# Minibinder variants against a bacterial dehydrogenase

The target is the D-isomer specific 2-hydroxyacid dehydrogenase catalytic domain-containing protein from Gammaproteobacteria bacterium.

Target sequence: MNILMVDSGQLTGEAIFPDLNINKYGWQQFISLDASEVEERSWRTDVIVSTRTPVSAQIIEGACKLKLIVAAGDNTDHIDHDAARARGIHVVNVPGITGDTAENTQTICEQVVQHIDAWIESFSMQADTVSG

Starting binder sequence: MKKKTKLRIVIIDNGKPEDEANAIAEAAQRADIEGFRYRSRQFPDKETGEGLYRYTLDFTFVN

Backbone model:
Amino acid sequence: MNILMVDSGQLTGEAIFPDLNINKYGWQQFISLDASEVEERSWRTDVIVSTRTPVSAQIIEGACKLKLIVAAGDNTDHIDHDAARARGIHVVNVPGITGDTAENTQTICEQVVQHIDAWIESFSMQADTVSG
Amino acid sequence: MKKKTKLRIVIIDNGKPEDEANAIAEAAQRADIEGFRYRSRQFPDKETGEGLYRYTLDFTFVN
Repeated sequence: MNILMVDSGQLTGEAIFPDLNINKYGWQQFISLDASEVEERSWRTDVIVSTRTPVSAQIIEGACKLKLIVAAGDNTDHIDHDAARARGIHVVNVPGITGDTAENTQTICEQVVQHIDAWIESFSMQADTVSG
Repeated sequence: MKKKTKLRIVIIDNGKPEDEANAIAEAAQRADIEGFRYRSRQFPDKETGEGLYRYTLDFTFVN
């Protein structure tokens, strides 16, 4: 499980994300990535977290493992919803909150992780039922 | 009892030196351990004023 946070610098204060509720994962977090830097890293990425950095159709088409895109706030206009839908990629946001204060950033970081945990749980529940 | 070992590597650089983190993470994933988490985080380096970045690589091993 690999998570890529592409633009933590768009959130006011320090973006500290809680641990995921799984035993094995990688979390990579950057202040900012340009489009080519996102594309270079997205081929190995299961989850992209983006505040305002475009998740374009080109990025989505190159991201063979991408399953979830999480907007780090209310706005999802930077995400190509048609391209995501065509690939069966789920898109979620943090409704009603913008990362313009340290308090809001903390709430966003917590809810982003909650979205990822919920998505993992839905996938794992299918696998757990077969195992058990 | 289970042991939890933590490792932190700090790189101060003008780039994004994630290849070192990826190499360590791959080696740890090949090790037969119960749990492995890594977190790489980029911050501005406040100490130098030279526009460098502090890249913090945090690894947690559970055996």

Every structure and outcome here comes from computational prediction, and no binding has been measured.

## Step 1: R41V/G51I

Does R41V/G51I give better predicted affinity than the starting binder has?

Prediction: Yes, better affinity. The starting binder has no reliable placement, but this variant does. Its Val41, on strand 2, rests against target Gln29, and its Ile51, on strand 3, grazes target Ile31. Both branched side chains suit strands and may steady the sheet. This becomes the working design, the base for further changes until a variant beats it.

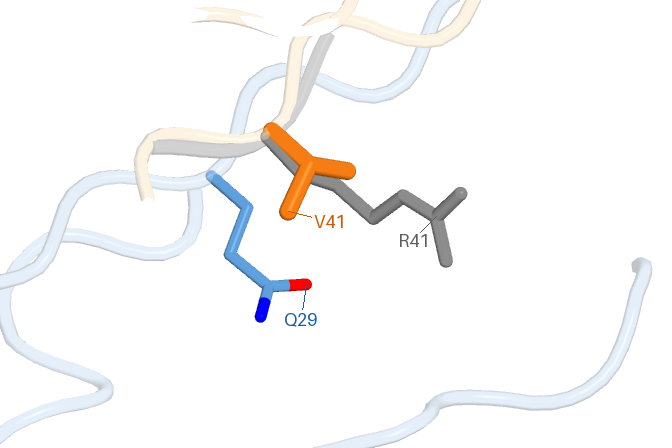
R41V beside target Gln29, with the old side chain gray, the new one orange and target residues blue. Here and below, any dashes link polar atoms that lie close in one sampled model; a bond that most other predictions lack is treated as absent in the text.

## Step 2: R37K/Q42E/Y53F

True or false: R37K/Q42E/Y53F would outperform the working design in modelled binding.

Prediction: True, by a wide margin. Binder Lys37 keeps arginine's salt bridge to target Asp19 and packing against Tyr25, but drops its hydrogen bonds to the target backbone. Binder Glu42 and Phe53 retain their predecessors' contacts, including target Phe30. Elsewhere, binder Pro17 gains contacts with target Gln28, Phe30 and Arg41, while binder Glu18 loses its salt bridge to that arginine. The binder may sit slightly differently, but no single change can be credited. All three carry forward.

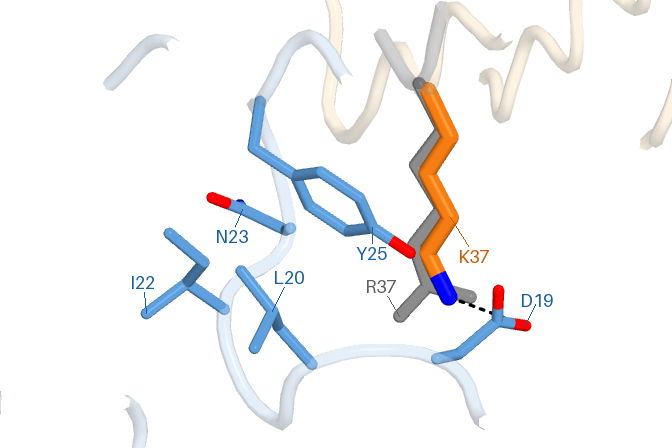
R37K with target Asp19, Leu20, Ile22 and Tyr25.

## Step 3: P17D/K37Y/R39I

What happens to predicted binding when the binder carries P17D/K37Y/R39I?

Prediction: It probably deteriorates sharply. No dependable docking remains. Binder Lys37 and Arg39 both pair with target Asp19 in the working design, and neither replacement is charged. Losing the packing of binder Pro17 may add to the cost.

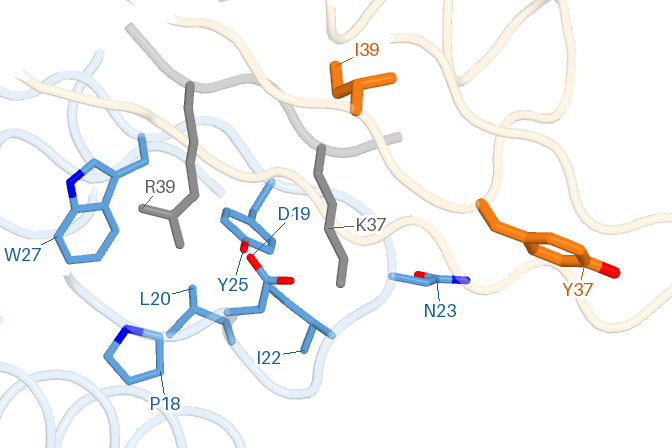
R39I/K37Y overlaid on the working design's pose, near target Asp19 and Tyr25.

## Step 4: S40T/E42L

Does S40T/E42L improve on the working design's computed affinity?

Prediction: No, affinity is far poorer. The binder's placement becomes uncertain. Its original Ser40 and Glu42 pair backbone to backbone with the target strand bearing Trp27 and Gln29. The replacements could in principle keep those bonds, so the contacts leave the loss unexplained.

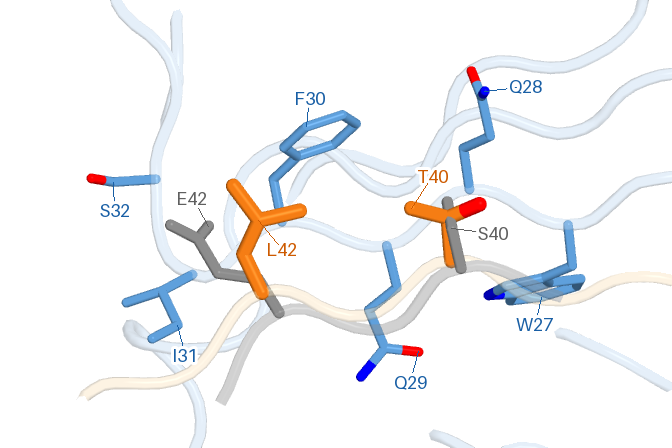
E42L/S40T along target Trp27 through Ser32.

## Step 5: E26N/E34N

True or false: E26N/E34N is expected to bind better than the working design.

Prediction: False, it would underperform. Binder position 26 loses a marginal contact with target Lys65, and position 34 trades a backbone hydrogen bond to target Asn23 for glancing contacts. Binder Pro17 also leaves target Gln28. These small losses may add up.

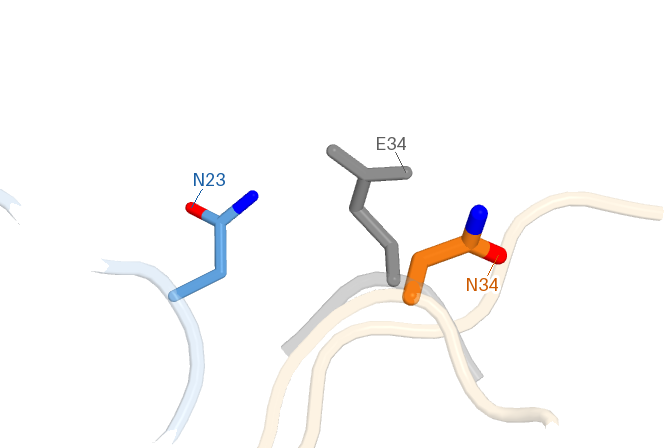
E34N beside target Asn23.

## Step 6: E34D/V41L

How does modelled binding respond to E34D/V41L?

Prediction: It probably deteriorates greatly. Binder Leu41 still meets target Gln29, but the shorter Asp34 only brushes target Asn23, without the backbone hydrogen bond. The binder's own Gln29 loses its bonds to target Met1 and Asn2. Both replacements of binder Glu34 lose the same bond, hinting that glutamate helps position this strand, though neither is tested alone.

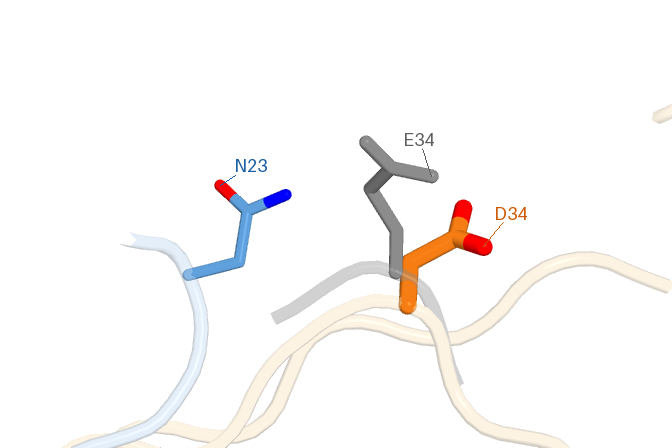
E34D beside target Asn23.

## Step 7: R30G/P44R

Does R30G/P44R raise predicted affinity above the working design's?

Prediction: No, affinity is much poorer. No convincing complex forms. Binder Arg30 and Pro44 only skim target Lys24 and Ile31, respectively, so direct contacts explain little. Glycine's flexibility may weaken the binder's helix.

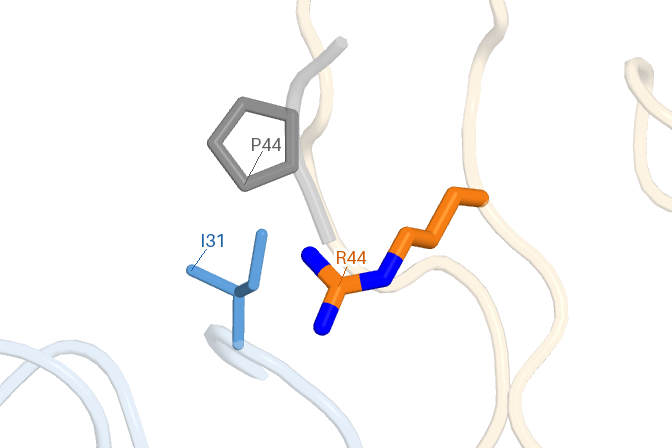
P44R overlaid on the working design's pose, near target Ile31.

## Step 8: Y38F/R39Y/E42H

True or false: Y38F/R39Y/E42H would beat the working design in computed binding.

Prediction: False, it would fall far short. The variant has no settled position. All three changes lie on the binder's pairing strand, removing a hydroxyl, a salt bridge to target Asp19 and an acidic group near target Ile31. Their separate effects are unknown.

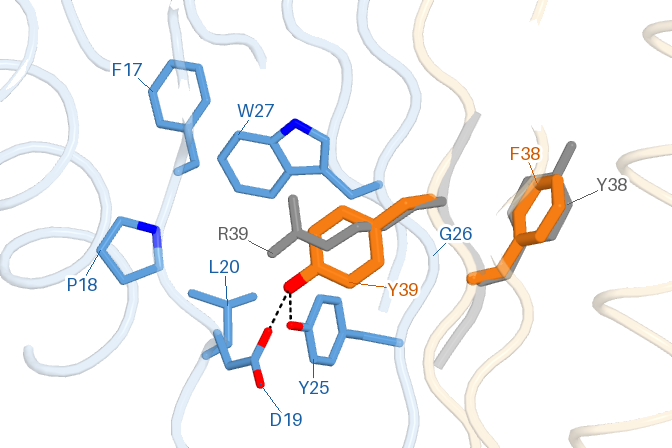
R39Y/Y38F with target Phe17, Asp19, Tyr25 and Trp27.

## Step 9: Q29Y/R39I/E42L

What is expected of binding with Q29Y/R39I/E42L?

Prediction: It probably deteriorates severely. The binder cannot be placed reliably. Its Gln29 normally hydrogen-bonds to target Met1 and Asn2, its Arg39 to the backbone of target Phe17 and Pro18, and its Glu42 to that of target Ile31. Greasier side chains plausibly serve these polar partners poorly.

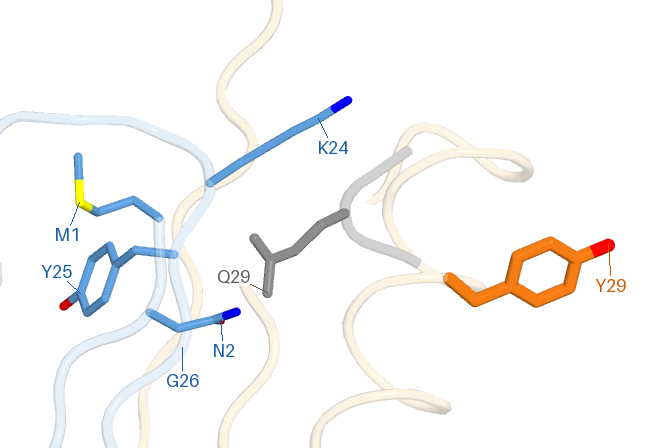
Q29Y overlaid on the working design's pose, near target Met1, Asn2 and Lys24.

## Step 10: P17S/Q29K

Does P17S/Q29K give better modelled affinity than the working design has?

Prediction: Yes, better affinity. On the binder's helix, Ser17 gives up proline's contacts, while Lys29 keeps hydrogen bonds to target Asn2 and Lys24 but leaves Met1 and Tyr25. Binder Glu18 regains its salt bridge to target Arg41 and binder Ser40 settles against target Gln28, although binder Lys16 parts from target Glu37. The helix may be better seated overall. Both changes carry forward.

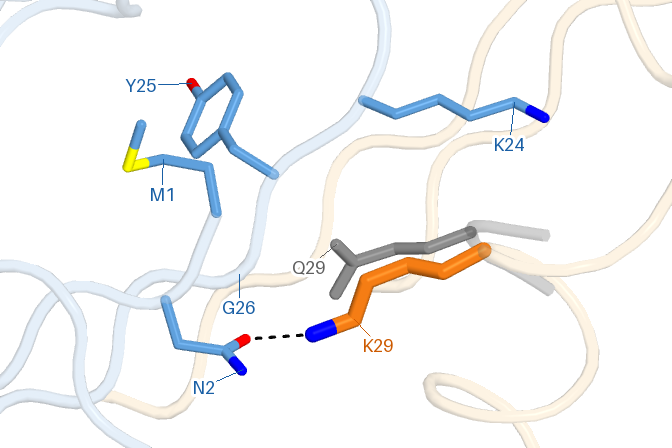
Q29K with target Met1, Asn2, Lys24 and Tyr25.

## Step 11: K37V/R39Y

True or false: K37V/R39Y would surpass the working design in predicted binding.

Prediction: False, the two would roughly tie. Both salt bridges to target Asp19 disappear. However, binder Val37 still leans on target Tyr25, and binder Tyr39 hydrogen-bonds to target Asp19 and Tyr25 while packing against Tyr25 and Trp27. These contacts appear to compensate for the lost charges. The working design stays unchanged.

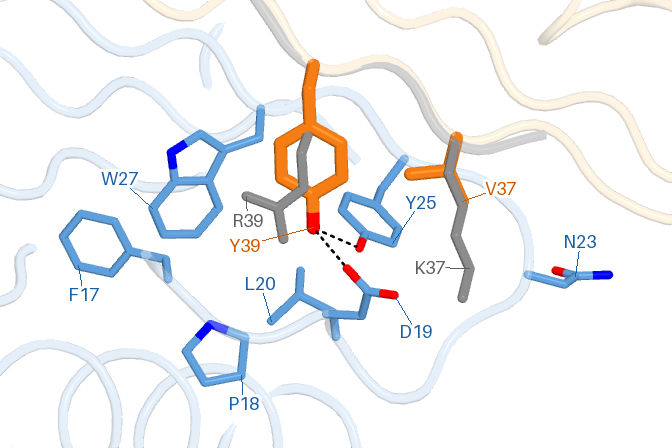
R39Y/K37V with target Asp19, Tyr25 and Trp27.

## Step 12: S17Y/P44I/L57M

What happens to computed binding with S17Y/P44I/L57M?

Prediction: It probably deteriorates steeply. The docking becomes unreliable. Binder Ser17 and Leu57 have no lasting target contacts, and binder Pro44 scarcely reaches target Ile31, so the cause may lie within the binder's own fold.

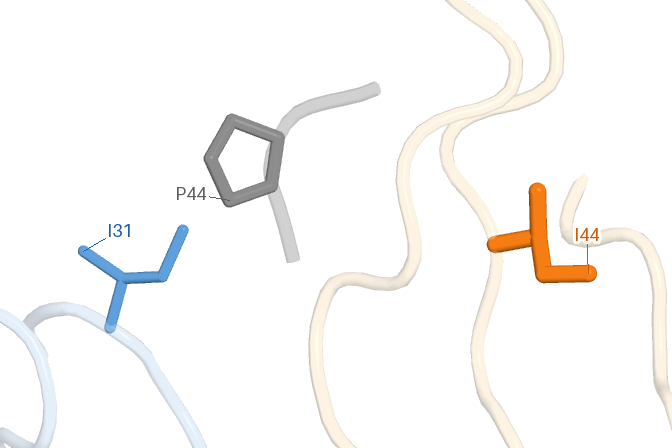
P44I overlaid on the working design's pose, near target Ile31.

## Step 13: S40T/K46Q/F53N

Does S40T/K46Q/F53N improve on the working design's expected affinity?

Prediction: No, poorer affinity. Binder Thr40 preserves serine's contacts, and loop position 46 has no steady contact either way. Binder Asn53 loses phenylalanine's packing against target Phe30, a plausible cost of replacing a ring with a small polar group. Hydrogen bonds to target Lys24 and Gln28 also disappear elsewhere.

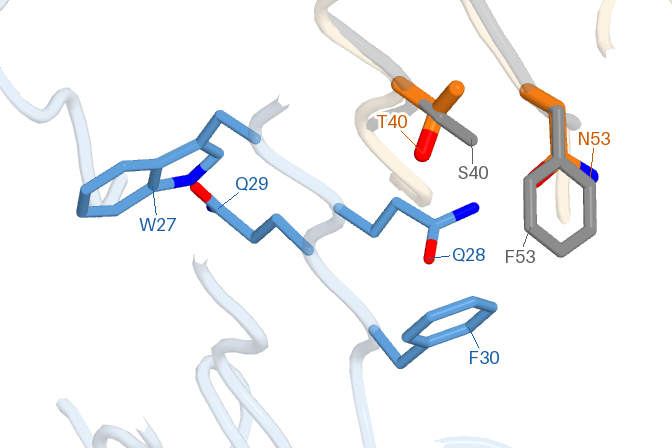
S40T/F53N with target Trp27 through Phe30.

## Step 14: Y38D/R39V

True or false: Y38D/R39V would outdo the working design in modelled binding.

Prediction: False, it would underperform badly. No clear binding arrangement emerges. Binder Tyr38 pairs with the backbone of target Tyr25 and Trp27 and covers Gly26. Aspartate offers less surface and suits strands poorly, while valine cannot reproduce the polar contacts of binder Arg39. Either could contribute.

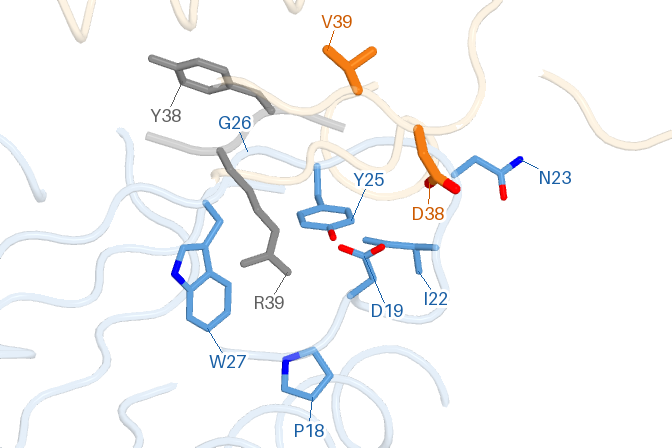
R39V/Y38D overlaid on the working design's pose, near target Asp19, Tyr25 and Gly26.

## Step 15: K29M/Y38Q

How does predicted binding fare with K29M/Y38Q?

Prediction: It probably deteriorates heavily. The binder's position is again unresolved. Methionine cannot supply lysine's hydrogen bond to target Asn2, and glutamine has no ring to lay over target Gly26, so helix and strand may loosen together.

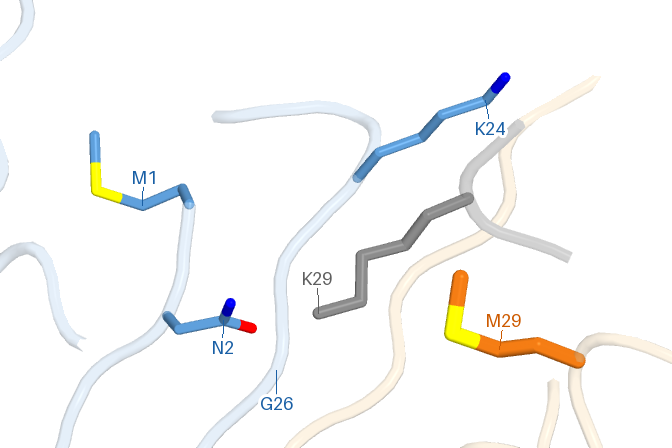
K29M overlaid on the working design's pose, near target Asn2 and Lys24.

## Step 16: K37Q/Y38V

Does K37Q/Y38V give higher computed affinity than the working design has?

Prediction: No, poorer affinity. Binder Gln37 keeps target Tyr25 but loses Asp19. Binder Val38 maintains the backbone pairing without covering target Gly26, and bonds to target Asn2 and Lys24 vanish elsewhere. Valine's preference for strands may explain why the pairing survives.

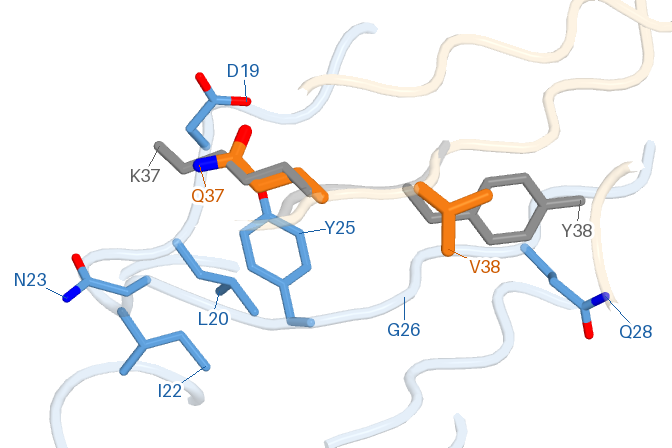
K37Q/Y38V with target Asp19, Tyr25 and Gly26.

## Step 17: F36L/R39Y

True or false: F36L/R39Y is predicted to bind better than the working design.

Prediction: False, it would do far worse. No trustworthy placement remains. Binder Phe36 normally pairs with the backbone of target Asn23 and Tyr25. Since R39Y is tolerated in step 11, suspicion falls on F36L, although the tyrosine might instead depend on having binder Val37 nearby.

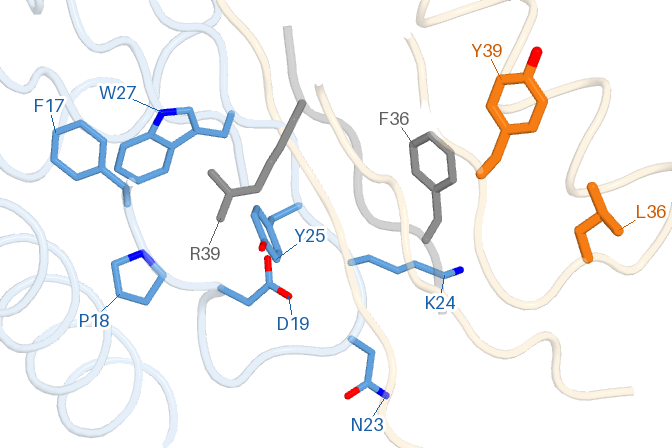
R39Y/F36L overlaid on the working design's pose, near target Asp19, Asn23 and Tyr25.

## Step 18: I33Q/K37L

What happens to modelled binding with I33Q/K37L?

Prediction: It probably deteriorates drastically. The complex is poorly defined. Leucine cannot form a salt bridge with target Asp19, though step 11 suggests that loss can be offset. Binder Ile33 bonds to target Lys24 through its backbone, so glutamine may act indirectly by unsettling that binder loop. Neither change is kept.

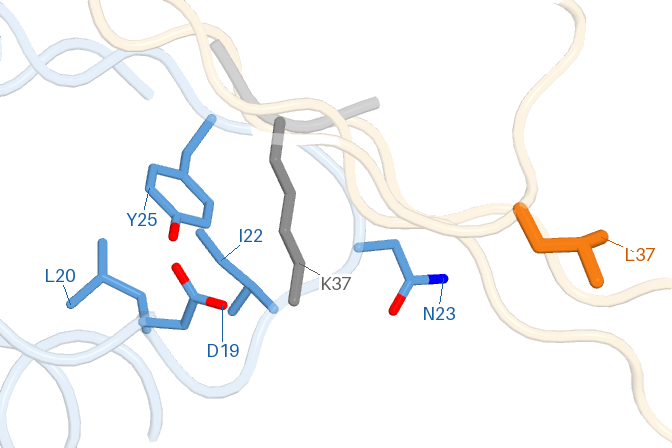
K37L overlaid on the working design's pose, near target Asp19 and Tyr25.

## The best design and what the target wants

The step 10 design ranks best, with predicted binding far better than the start's. It carries P17S/Q29K/R37K/R41V/Q42E/G51I/Y53F.

Final sequence: MKKKTKLRIVIIDNGKSEDEANAIAEAAKRADIEGFKYRSVEFPDKETGEILFRYTLDFTFVN

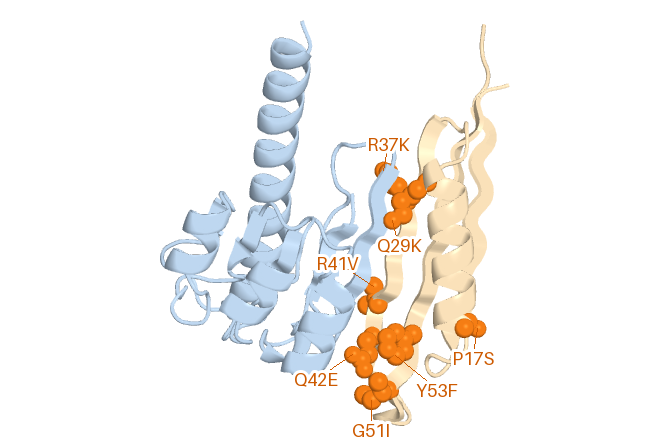
The final complex, with the target pale blue, the binder pale orange and side chains that differ from the start as orange spheres.

The predictions favor a binder strand whose positions 36, 38, 40 and 42 pair with the target backbone from Asn23 to Gln29. The preferred side chains are aromatic at 36 and 38, serine at 40 and glutamate at 42, with compact Val41 against target Gln29. Binder Lys37 and Arg39 supply positive charge for target Asp19, although valine and tyrosine together do about as well.

Around that strand, the predictions favor binder Phe53 against target Phe30. On the binder's helix, acidic Glu18 and Glu26 meet target Arg41 and Arg44, while polar Asn22 and Lys29 hydrogen-bond to target Gln28 and Asn2.

They disfavor aliphatic residues at binder position 39, leucine at 42, and losing the rings at 36, 38 or 53. Variants replacing binder Arg30, Ile33, Glu34 or Pro44 also fare poorly despite those residues' sparse contacts. Because every step combines changes, these preferences remain inferences.